# Side-chain requirements of an antibody Fv against a phage integrase domain

The antibody covers a largely helical surface, with charged and aromatic side chains intermixed, on the phage integrase N-terminal SAM-like domain-containing protein of Enterocloster clostridioformis. All structures and binding changes described here are predictions of a computational model, not experimental observations.

Target sequence: MTEEYINQFQSYLRNEEKAKATISKYLHDVKEMLVFIESMDLNKESLMEYRKHLSRQYKPQTVNGKLSAINAFLKFRDLLELPV

Starting Fv: VH: DVQLQESGPSLVKPSQTLSLTCSVTGDSVSSDLWSWIRKFPGNRLEYMGYVSFSGSTAYNPSLKSRISITRDTSKNQYYLDLNSVTTEDTATYYCANYYLDYWGQGTLVTVSA VL: DIVLTQSPATLSVTPGNSVSLSCRASQSIDDRLHWYQQKSHESPRLLIKAADILESGIPSRFSGSGSGTDFTLSINSVETEDFGMYFCQQFYGNLYTFGGGTKLEIK

Co-folded model of the target and the binder:
Amino acid sequence: MTEEYINQFQSYLRNEEKAKATISKYLHDVKEMLVFIESMDLNKESLMEYRKHLSRQYKPQTVNGKLSAINAFLKFRDLLELPV
Amino acid sequence: DVQLQESGPSLVKPSQTLSLTCSVTGDSVSSDLWSWIRKFPGNRLEYMGYVSFSGSTAYNPSLKSRISITRDTSKNQYYLDLNSVTTEDTATYYCANYYLDYWGQGTLVTVSA
Amino acid sequence: DIVLTQSPATLSVTPGNSVSLSCRASQSIDDRLHWYQQKSHESPRLLIKAADILESGIPSRFSGSGSGTDFTLSINSVETEDFGMYFCQQFYGNLYTFGGGTKLEIK
């Protein structure tokens, strides 16, 4: 299921006309998040914990870049009308 | 103020299971991710794996068929089980959080017949 | 796996002098490298995060630099409490790996 969902996100990014390198980066960053959270149970609380996790590991500019990928994924999920 | 403490046997025979406990104080085991690391004679460090918020795990592929990391949130502890040990598993074993900024004191485990 | 090669294996220094320790990665790891100090009979202590961020509570005489494959830990004006082992550690891949260490000892 995760691989199929990631393939759908990739198609979404292509339809948004993102550059190939941007798509690759966003897929990587979202996969990292999904491993960390270990479910599709994305909500305000789990996202706050993930932001804290990123801030403990990475420089601010890197955190911002990863959050951009996550925001794109959340928009994709809203277009699929999944609960958030 | 987070403190980690390893406990378990200091001597294990070949082919047995090495079992260690990490006791956590100053934080809840459910609020972070927790690691096991070992240091071999000669100062080589090896990351063994972690247990996550949900109890899911990730393991060093070199150990994947032999290692188990579990936790007990009611005791505020997490555990290492390493099956089928050999003398090459002799090392100082550390518990640490995932970010490796909090470490236990380490416990030497010798595997000897 | 990402191999980290530290050099030199041993570095002898007179207190007051400055030193640099090298860590080289087998592939680019961007800035995803930490530095640790381990003194005798102690656990490792995090010094530098993400190549160049000084950890809270670590003296300012420690600094880190580098990205990609070549990383350096610098100690300006070594003090007697600085002797011990130094390890680099990558967090680029799914599996953390450590360098083989550099022993800093009194000359």

Numbering is sequential along each chain. Antibody residues are marked heavy or light, and all others belong to the target. Each mutant is made from, and compared with, the reference: the best design so far, initially the starting Fv.

Mutant 1. Heavy tyrosine 99 to leucine accompanies light arginine 32 to leucine. The tyrosine hydrogen-bonds to His53 and lies against His53, Arg56 and Gln57, while the arginine touches Tyr58 near the like-charged Lys66. The result is a predicted loss, with no reliable binding position. Leucine may replace the tyrosine's ring and hydroxyl poorly, although the substitutions cannot be separated.

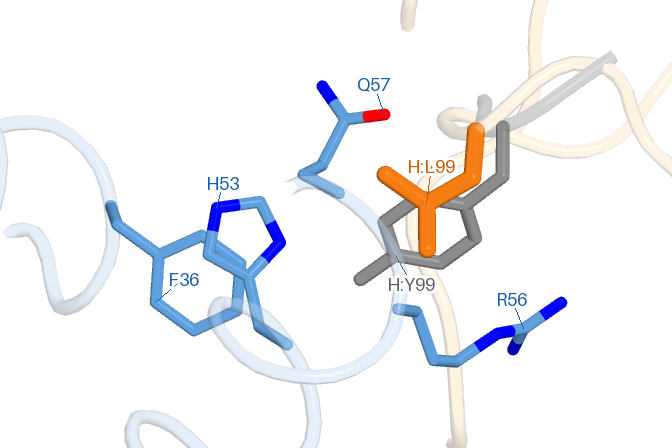
Heavy tyrosine 99 to leucine, overlaid on the reference pose near His53, Arg56 and Gln57, with the old side chain gray, the new orange and target residues blue. These views use one predicted model apiece and draw its polar contacts as dashes; the discussion ignores those that don't recur across predictions.

Mutant 2. Heavy aspartate 32 to glycine removes a salt bridge with Arg56, and heavy tyrosine 102 to histidine alters a residue that grazes the same arginine. A large gain is predicted, and this mutant becomes the reference. The backbone of heavy Gly32 hydrogen-bonds to Glu49, while heavy His102 makes no lasting contact. The Fv shifts: heavy Leu33 meets Glu49, heavy Ser52 meets Met40, heavy Phe53 leaves Phe36 for Glu45, and heavy Tyr99 gives up its hydrogen bond to His53. Removing a carboxylate plausibly lets the heavy chain approach these glutamates.

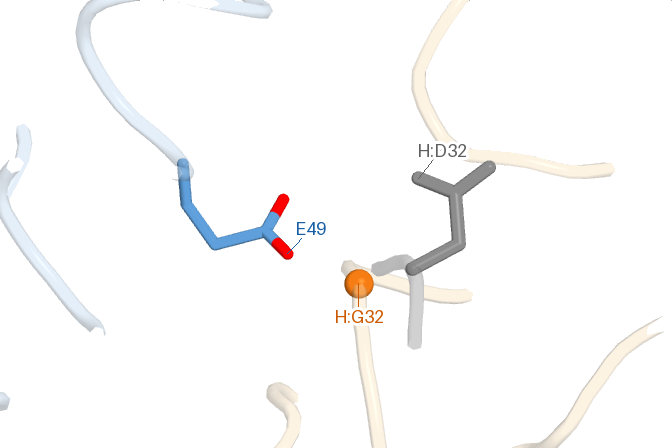
Heavy aspartate 32 to glycine beside Glu49, with the old binder overlaid on the new pose.

Mutant 3. The substitutions are heavy leucine 100 to phenylalanine, light aspartate 31 to glutamate and light arginine 32 to valine. The leucine has no stable contact, and the aspartate pairs with Lys59. The arginine now pairs with target Glu32 and touches Tyr58, but remains near Lys66. The combination is expected to help and becomes the reference. Heavy Phe100 brushes Arg56, light Glu31 lies against Tyr58 and Lys59 and bonds to the latter's backbone, and light Val32 keeps the Tyr58 contact. Heavy Tyr99 gains hydrogen bonds to Glu49 and Arg56, although some contacts with Ser39 and Gln57 lapse. Relief of the repulsion near Lys66 may contribute.

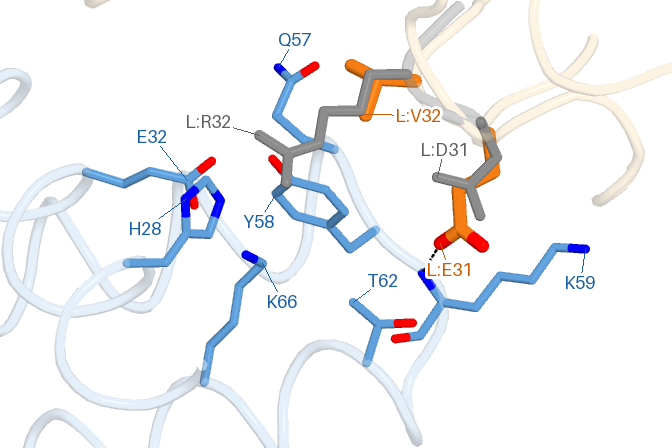
Light arginine 32 to valine and aspartate 31 to glutamate near target Glu32, Tyr58, Lys59 and Lys66.

Mutant 4. Heavy phenylalanine 53 to glutamate joins heavy serine 54 to valine and heavy tyrosine 99 to histidine. The phenylalanine covers Met40, Glu45, Ser46 and Glu49, the serine skims Met40, and the tyrosine bonds to Glu49 and Arg56 while resting on Lys52, His53 and Arg56. The predicted loss is large, and no clear complex emerges. The new glutamate is probably repelled by the acidic patch, and histidine may fall short of Glu49.

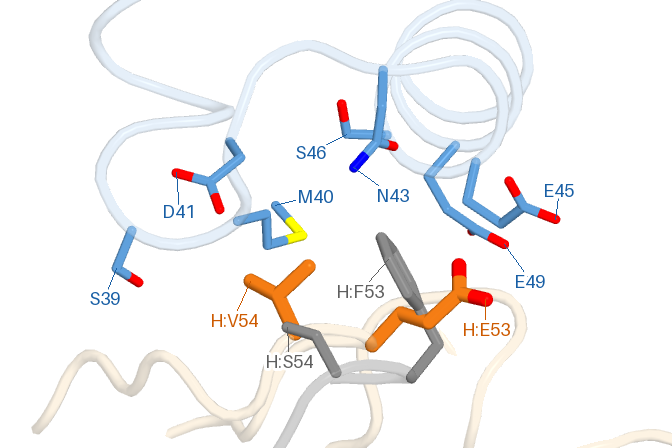
Heavy phenylalanine 53 to glutamate and serine 54 to valine, overlaid on the reference pose near Met40, Glu45 and Glu49.

Mutant 5. Heavy serine 56 to glycine, heavy tyrosine 98 to asparagine and light phenylalanine 91 to isoleucine alter the contacts with Ser39, Phe36 and the His53–Gln57 pair, respectively. Together they are expected to hurt greatly. The model cannot place the Fv with confidence, perhaps because flat aromatic surfaces are removed from both chains.

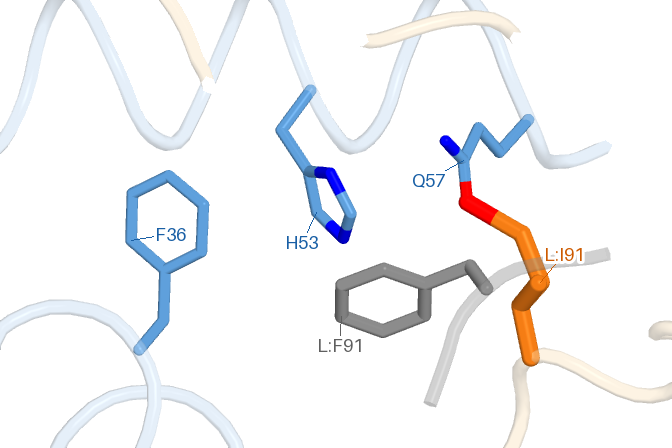
Light phenylalanine 91 to isoleucine near Phe36, His53 and Gln57.

Mutant 6. Heavy tyrosine 98 to phenylalanine changes the partner of Phe36, and heavy tyrosine 99 to leucine changes the residue bridging Glu49 and Arg56. A large predicted loss follows, with the binding position unresolved. Position 98 keeps its ring, so suspicion falls more on the leucine, whose side chain cannot hydrogen-bond to Glu49.

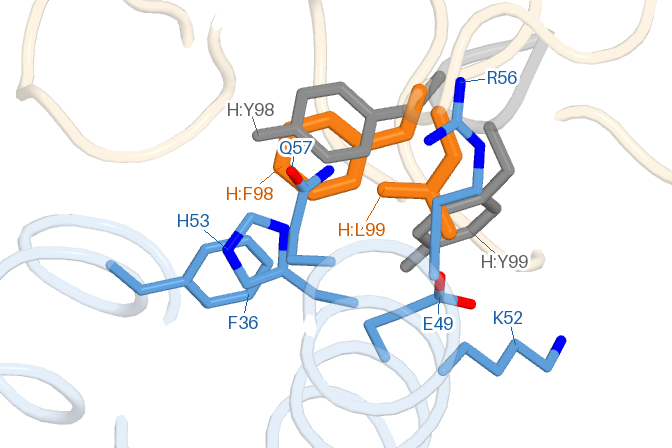
Heavy tyrosine 99 to leucine and tyrosine 98 to phenylalanine, overlaid on the reference pose near Phe36, Glu49 and Arg56.

Mutant 7. Heavy tyrosine 50 to phenylalanine is combined with heavy tyrosine 99 to glutamate and light phenylalanine 91 to valine. Heavy Tyr50 grazes Phe36 and Met40, while the other two rings both touch His53. The set is expected to hurt severely and yields no dependable complex. Likely causes are lost packing and an acid placed where the hydroxyl meets Glu49.

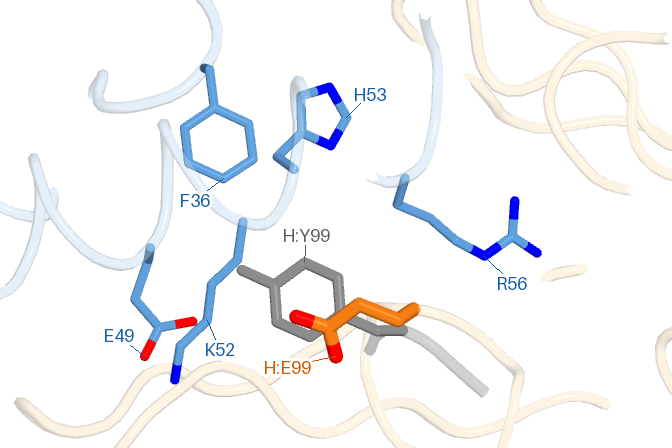
Heavy tyrosine 99 to glutamate, overlaid on the reference pose near Glu49, Lys52, His53 and Arg56.

Mutant 8. Heavy leucine 33 to phenylalanine enlarges a residue lying against Glu49, and light isoleucine 53 to glutamate places an acid where the isoleucine touches Lys59. The prediction is a large loss, with uncertain placement. The ring may be too bulky, and the acid may add little because light Glu31 and light Asp52 are already near that lysine.

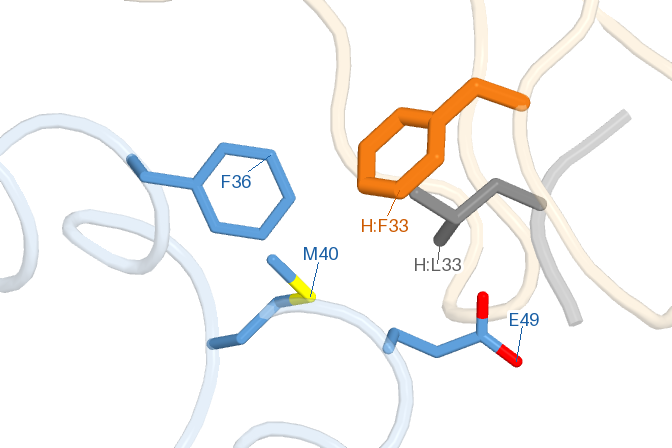
Heavy leucine 33 to phenylalanine near Phe36, Met40 and Glu49.

Mutant 9. Heavy leucine 33 to phenylalanine is paired with heavy tyrosine 99 to tryptophan; both original residues contact Glu49. The pair is expected to hurt substantially, and the Fv finds no settled position. Crowding is a reasonable explanation, and tryptophan also lacks the hydroxyl.

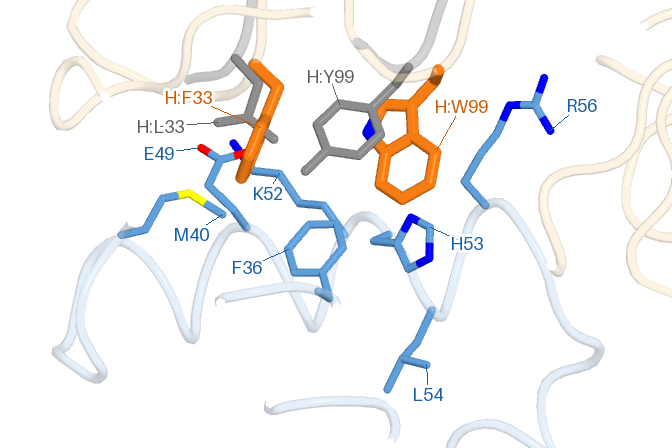
Heavy tyrosine 99 to tryptophan and leucine 33 to phenylalanine, overlaid on the reference pose near Met40, Glu49 and His53.

Mutant 10. Heavy serine 56 to asparagine lengthens the residue beside Ser39, while light phenylalanine 91 to leucine removes the ring against His53 and Gln57. This brings a large predicted loss and no trustworthy structure. As in mutants 5 and 7, a branched side chain may fit less well than the flat ring.

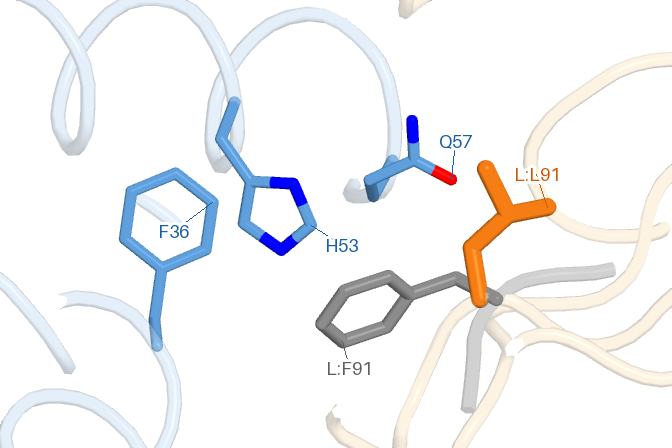
Light phenylalanine 91 to leucine near Phe36, His53 and Gln57.

Mutant 11. The substitutions are heavy phenylalanine 53 to histidine, heavy threonine 57 to histidine and light histidine 34 to phenylalanine. Heavy Phe53 spans the patch between Met40 and Glu49, the threonine just reaches Ser39, and light His34 hydrogen-bonds to Gln57. They are expected to hurt badly, leaving the orientation uncertain. Phenylalanine cannot keep the bond to Gln57, and a smaller, polar ring may cover Met40 less well.

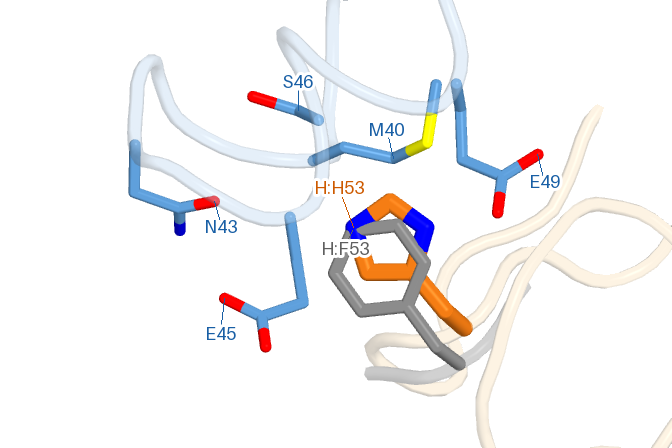
Heavy phenylalanine 53 to histidine, overlaid on the reference pose near Met40, Glu45 and Glu49.

Mutant 12. Heavy serine 52 to proline, heavy tyrosine 98 to tryptophan and light phenylalanine 91 to isoleucine replace residues touching Met40, Phe36 and the His53–Gln57 pair, respectively. A large loss is predicted. The Fv binds differently in the model, with the proline grazing Val35, the tryptophan on His53 and Leu54, and the isoleucine on Gln57 and Tyr58. These shapes seem incompatible with the reference arrangement.

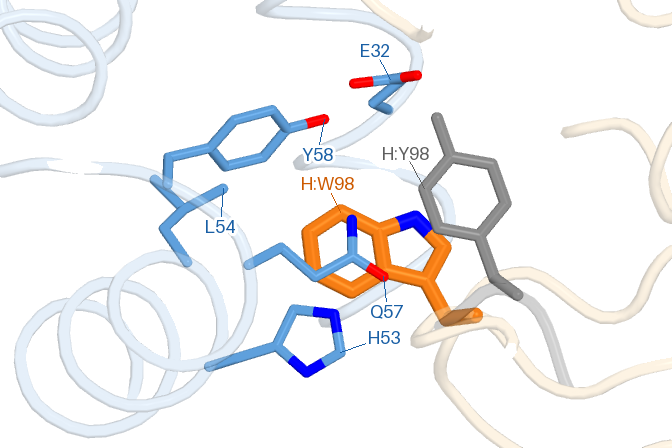
Heavy tyrosine 98 to tryptophan near His53 and Leu54, with the old binder overlaid on the new pose.

Mutant 13. Light glutamate 31 to phenylalanine affects the contacts with Tyr58 and Lys59, and light lysine 49 to threonine shortens a framework residue bonded to the Ser55 backbone. The outcome is a large predicted loss without a credible complex. Threonine probably cannot reach that backbone, and phenylalanine offers the lysine no polar partner.

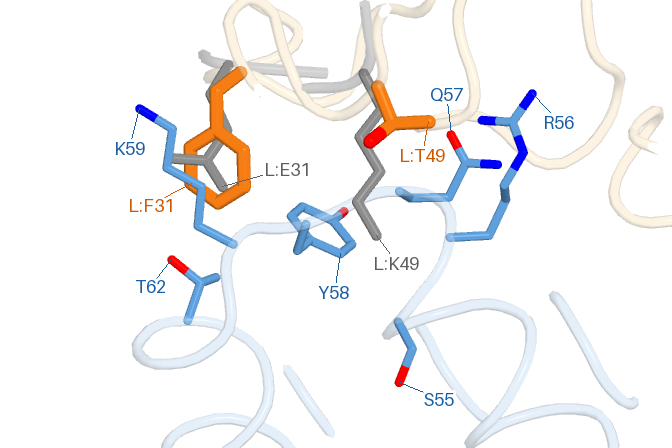
Light glutamate 31 to phenylalanine and lysine 49 to threonine, overlaid on the reference pose near Ser55, Tyr58 and Lys59.

Mutant 14. Heavy serine 52 to aspartate alters a contact with Met40, and heavy threonine 57 to valine a faint one with Ser39. These are expected to hurt considerably, and the placement is unreliable. A charge pressed against the nonpolar methionine may be responsible.

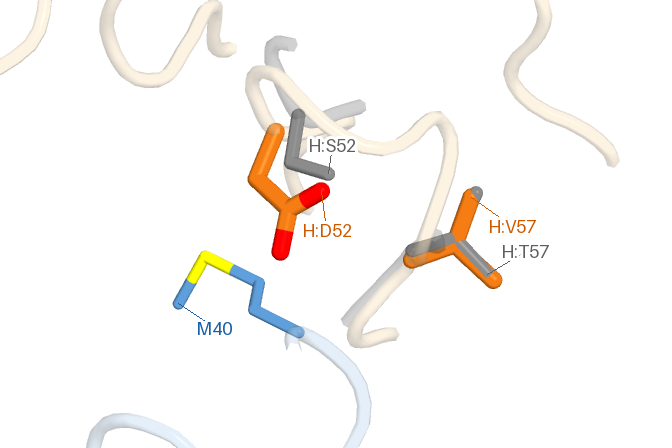
Heavy serine 52 to aspartate and threonine 57 to valine, overlaid on the reference pose near Met40.

Mutant 15. Heavy tyrosine 50 to isoleucine and light tyrosine 96 to glutamine replace rings that only skim the target, the first at Phe36 and Met40, the second at His53 and Gln57. The predicted loss is large. Neither new residue holds a contact. Light Val32 gains Gln57 and light His34 gains Arg56, but light Lys49, Ala50 and Asn94 lose Ser55, Lys59 and Phe36, respectively. The tyrosines' slight contacts do not explain this, so they may support neighbouring loops.

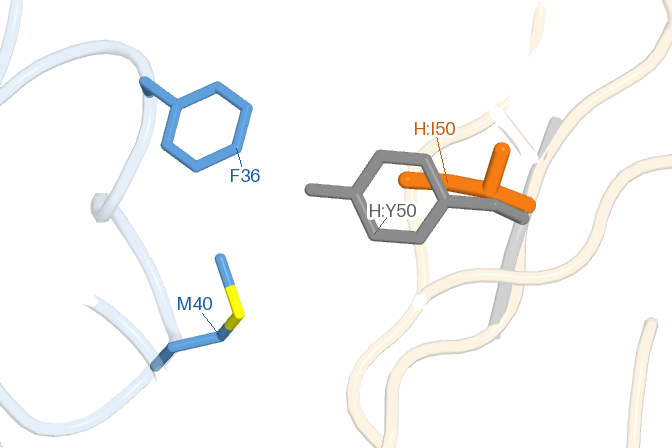
Heavy tyrosine 50 to isoleucine near Phe36 and Met40.

Mutant 16. Heavy tyrosine 98 to glutamate changes the residue against Phe36, and light phenylalanine 91 to leucine the one against His53 and Gln57. The model expects them to hurt greatly and settles on no orientation. Both rings are gone, and a carboxylate is probably a poor neighbour for Phe36.

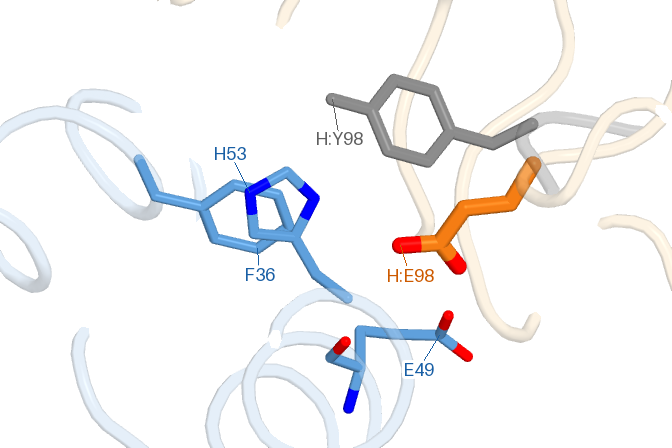
Heavy tyrosine 98 to glutamate, overlaid on the reference pose near Phe36, Glu49 and His53.

Mutant 17. Heavy threonine 57 to histidine accompanies light tyrosine 92 to lysine. The threonine lightly touches Ser39, and the tyrosine has no persistent contact. The result is a predicted gain, making this the reference. Heavy His57 hydrogen-bonds to Ser39 through its backbone, while light Lys92 stays out of contact. The new bond may help, although neither substitution is isolated. The predicted loss in mutant 11, which shares this histidine, therefore probably arises from its other substitutions.

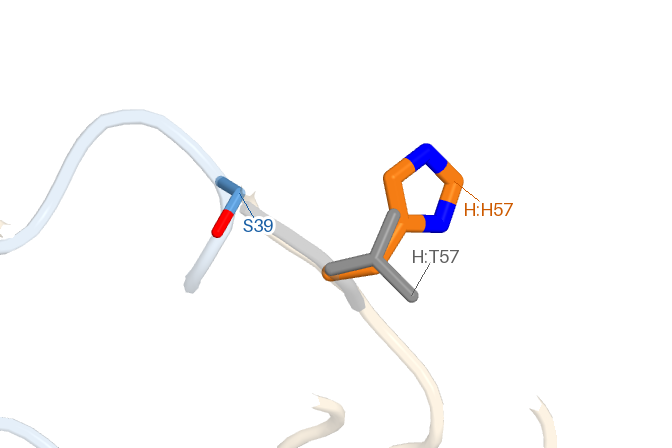
Heavy threonine 57 to histidine beside Ser39.

The best design overall is mutant 17, which also carries the substitutions of mutants 2 and 3. It shows a large predicted gain over the starting Fv, and its interface is modelled with confidence.

Final Fv: VH: DVQLQESGPSLVKPSQTLSLTCSVTGDSVSSGLWSWIRKFPGNRLEYMGYVSFSGSHAYNPSLKSRISITRDTSKNQYYLDLNSVTTEDTATYYCANYYFDHWGQGTLVTVSA VL: DIVLTQSPATLSVTPGNSVSLSCRASQSIDEVLHWYQQKSHESPRLLIKAADILESGIPSRFSGSGSGTDFTLSINSVETEDFGMYFCQQFKGNLYTFGGGTKLEIK

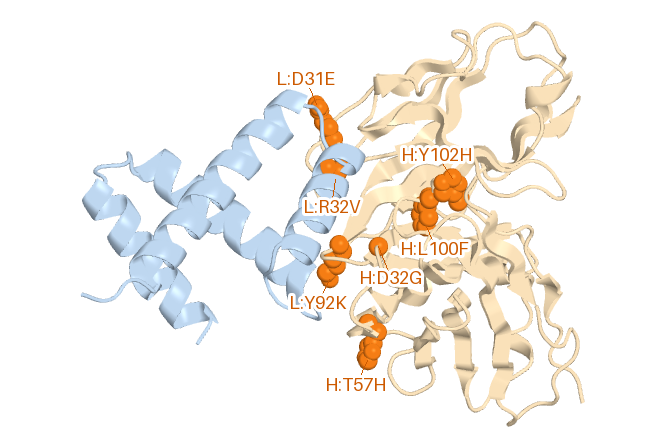
The final complex, with the target pale blue, the binder pale orange and side chains that differ from the start as orange spheres.

Because every mutant combines substitutions, the preferences of individual positions remain inferences. At the centre, the predictions favor tyrosine at heavy 99, whose ring lies along Lys52, His53 and Arg56 and whose hydroxyl suits Glu49. They also favor tyrosine at heavy 98 against Phe36 and phenylalanine at light 91 against His53, Gln57 and Tyr58. Every mutant replacing one of these rings is a predicted loss.

Around Met40, Glu45 and Glu49, the favored side chains are uncharged: glycine at heavy 32, leucine at 33, serine at 52 and phenylalanine at 53. Heavy Tyr50, Ser56 and the backbone of heavy His57 supply hydrogen bonds to Ser39. Across the site, light Glu31 and Asp52 pair with Lys59, light Val32 meets Tyr58, light His34 bonds to Gln57 and light Lys49 reaches the Ser55 backbone. The predictions argue against acids facing Phe36, Met40 or the target's glutamates, added bulk at heavy 33, a positive charge near Lys66, and removing heavy Tyr50 and light Tyr96 together.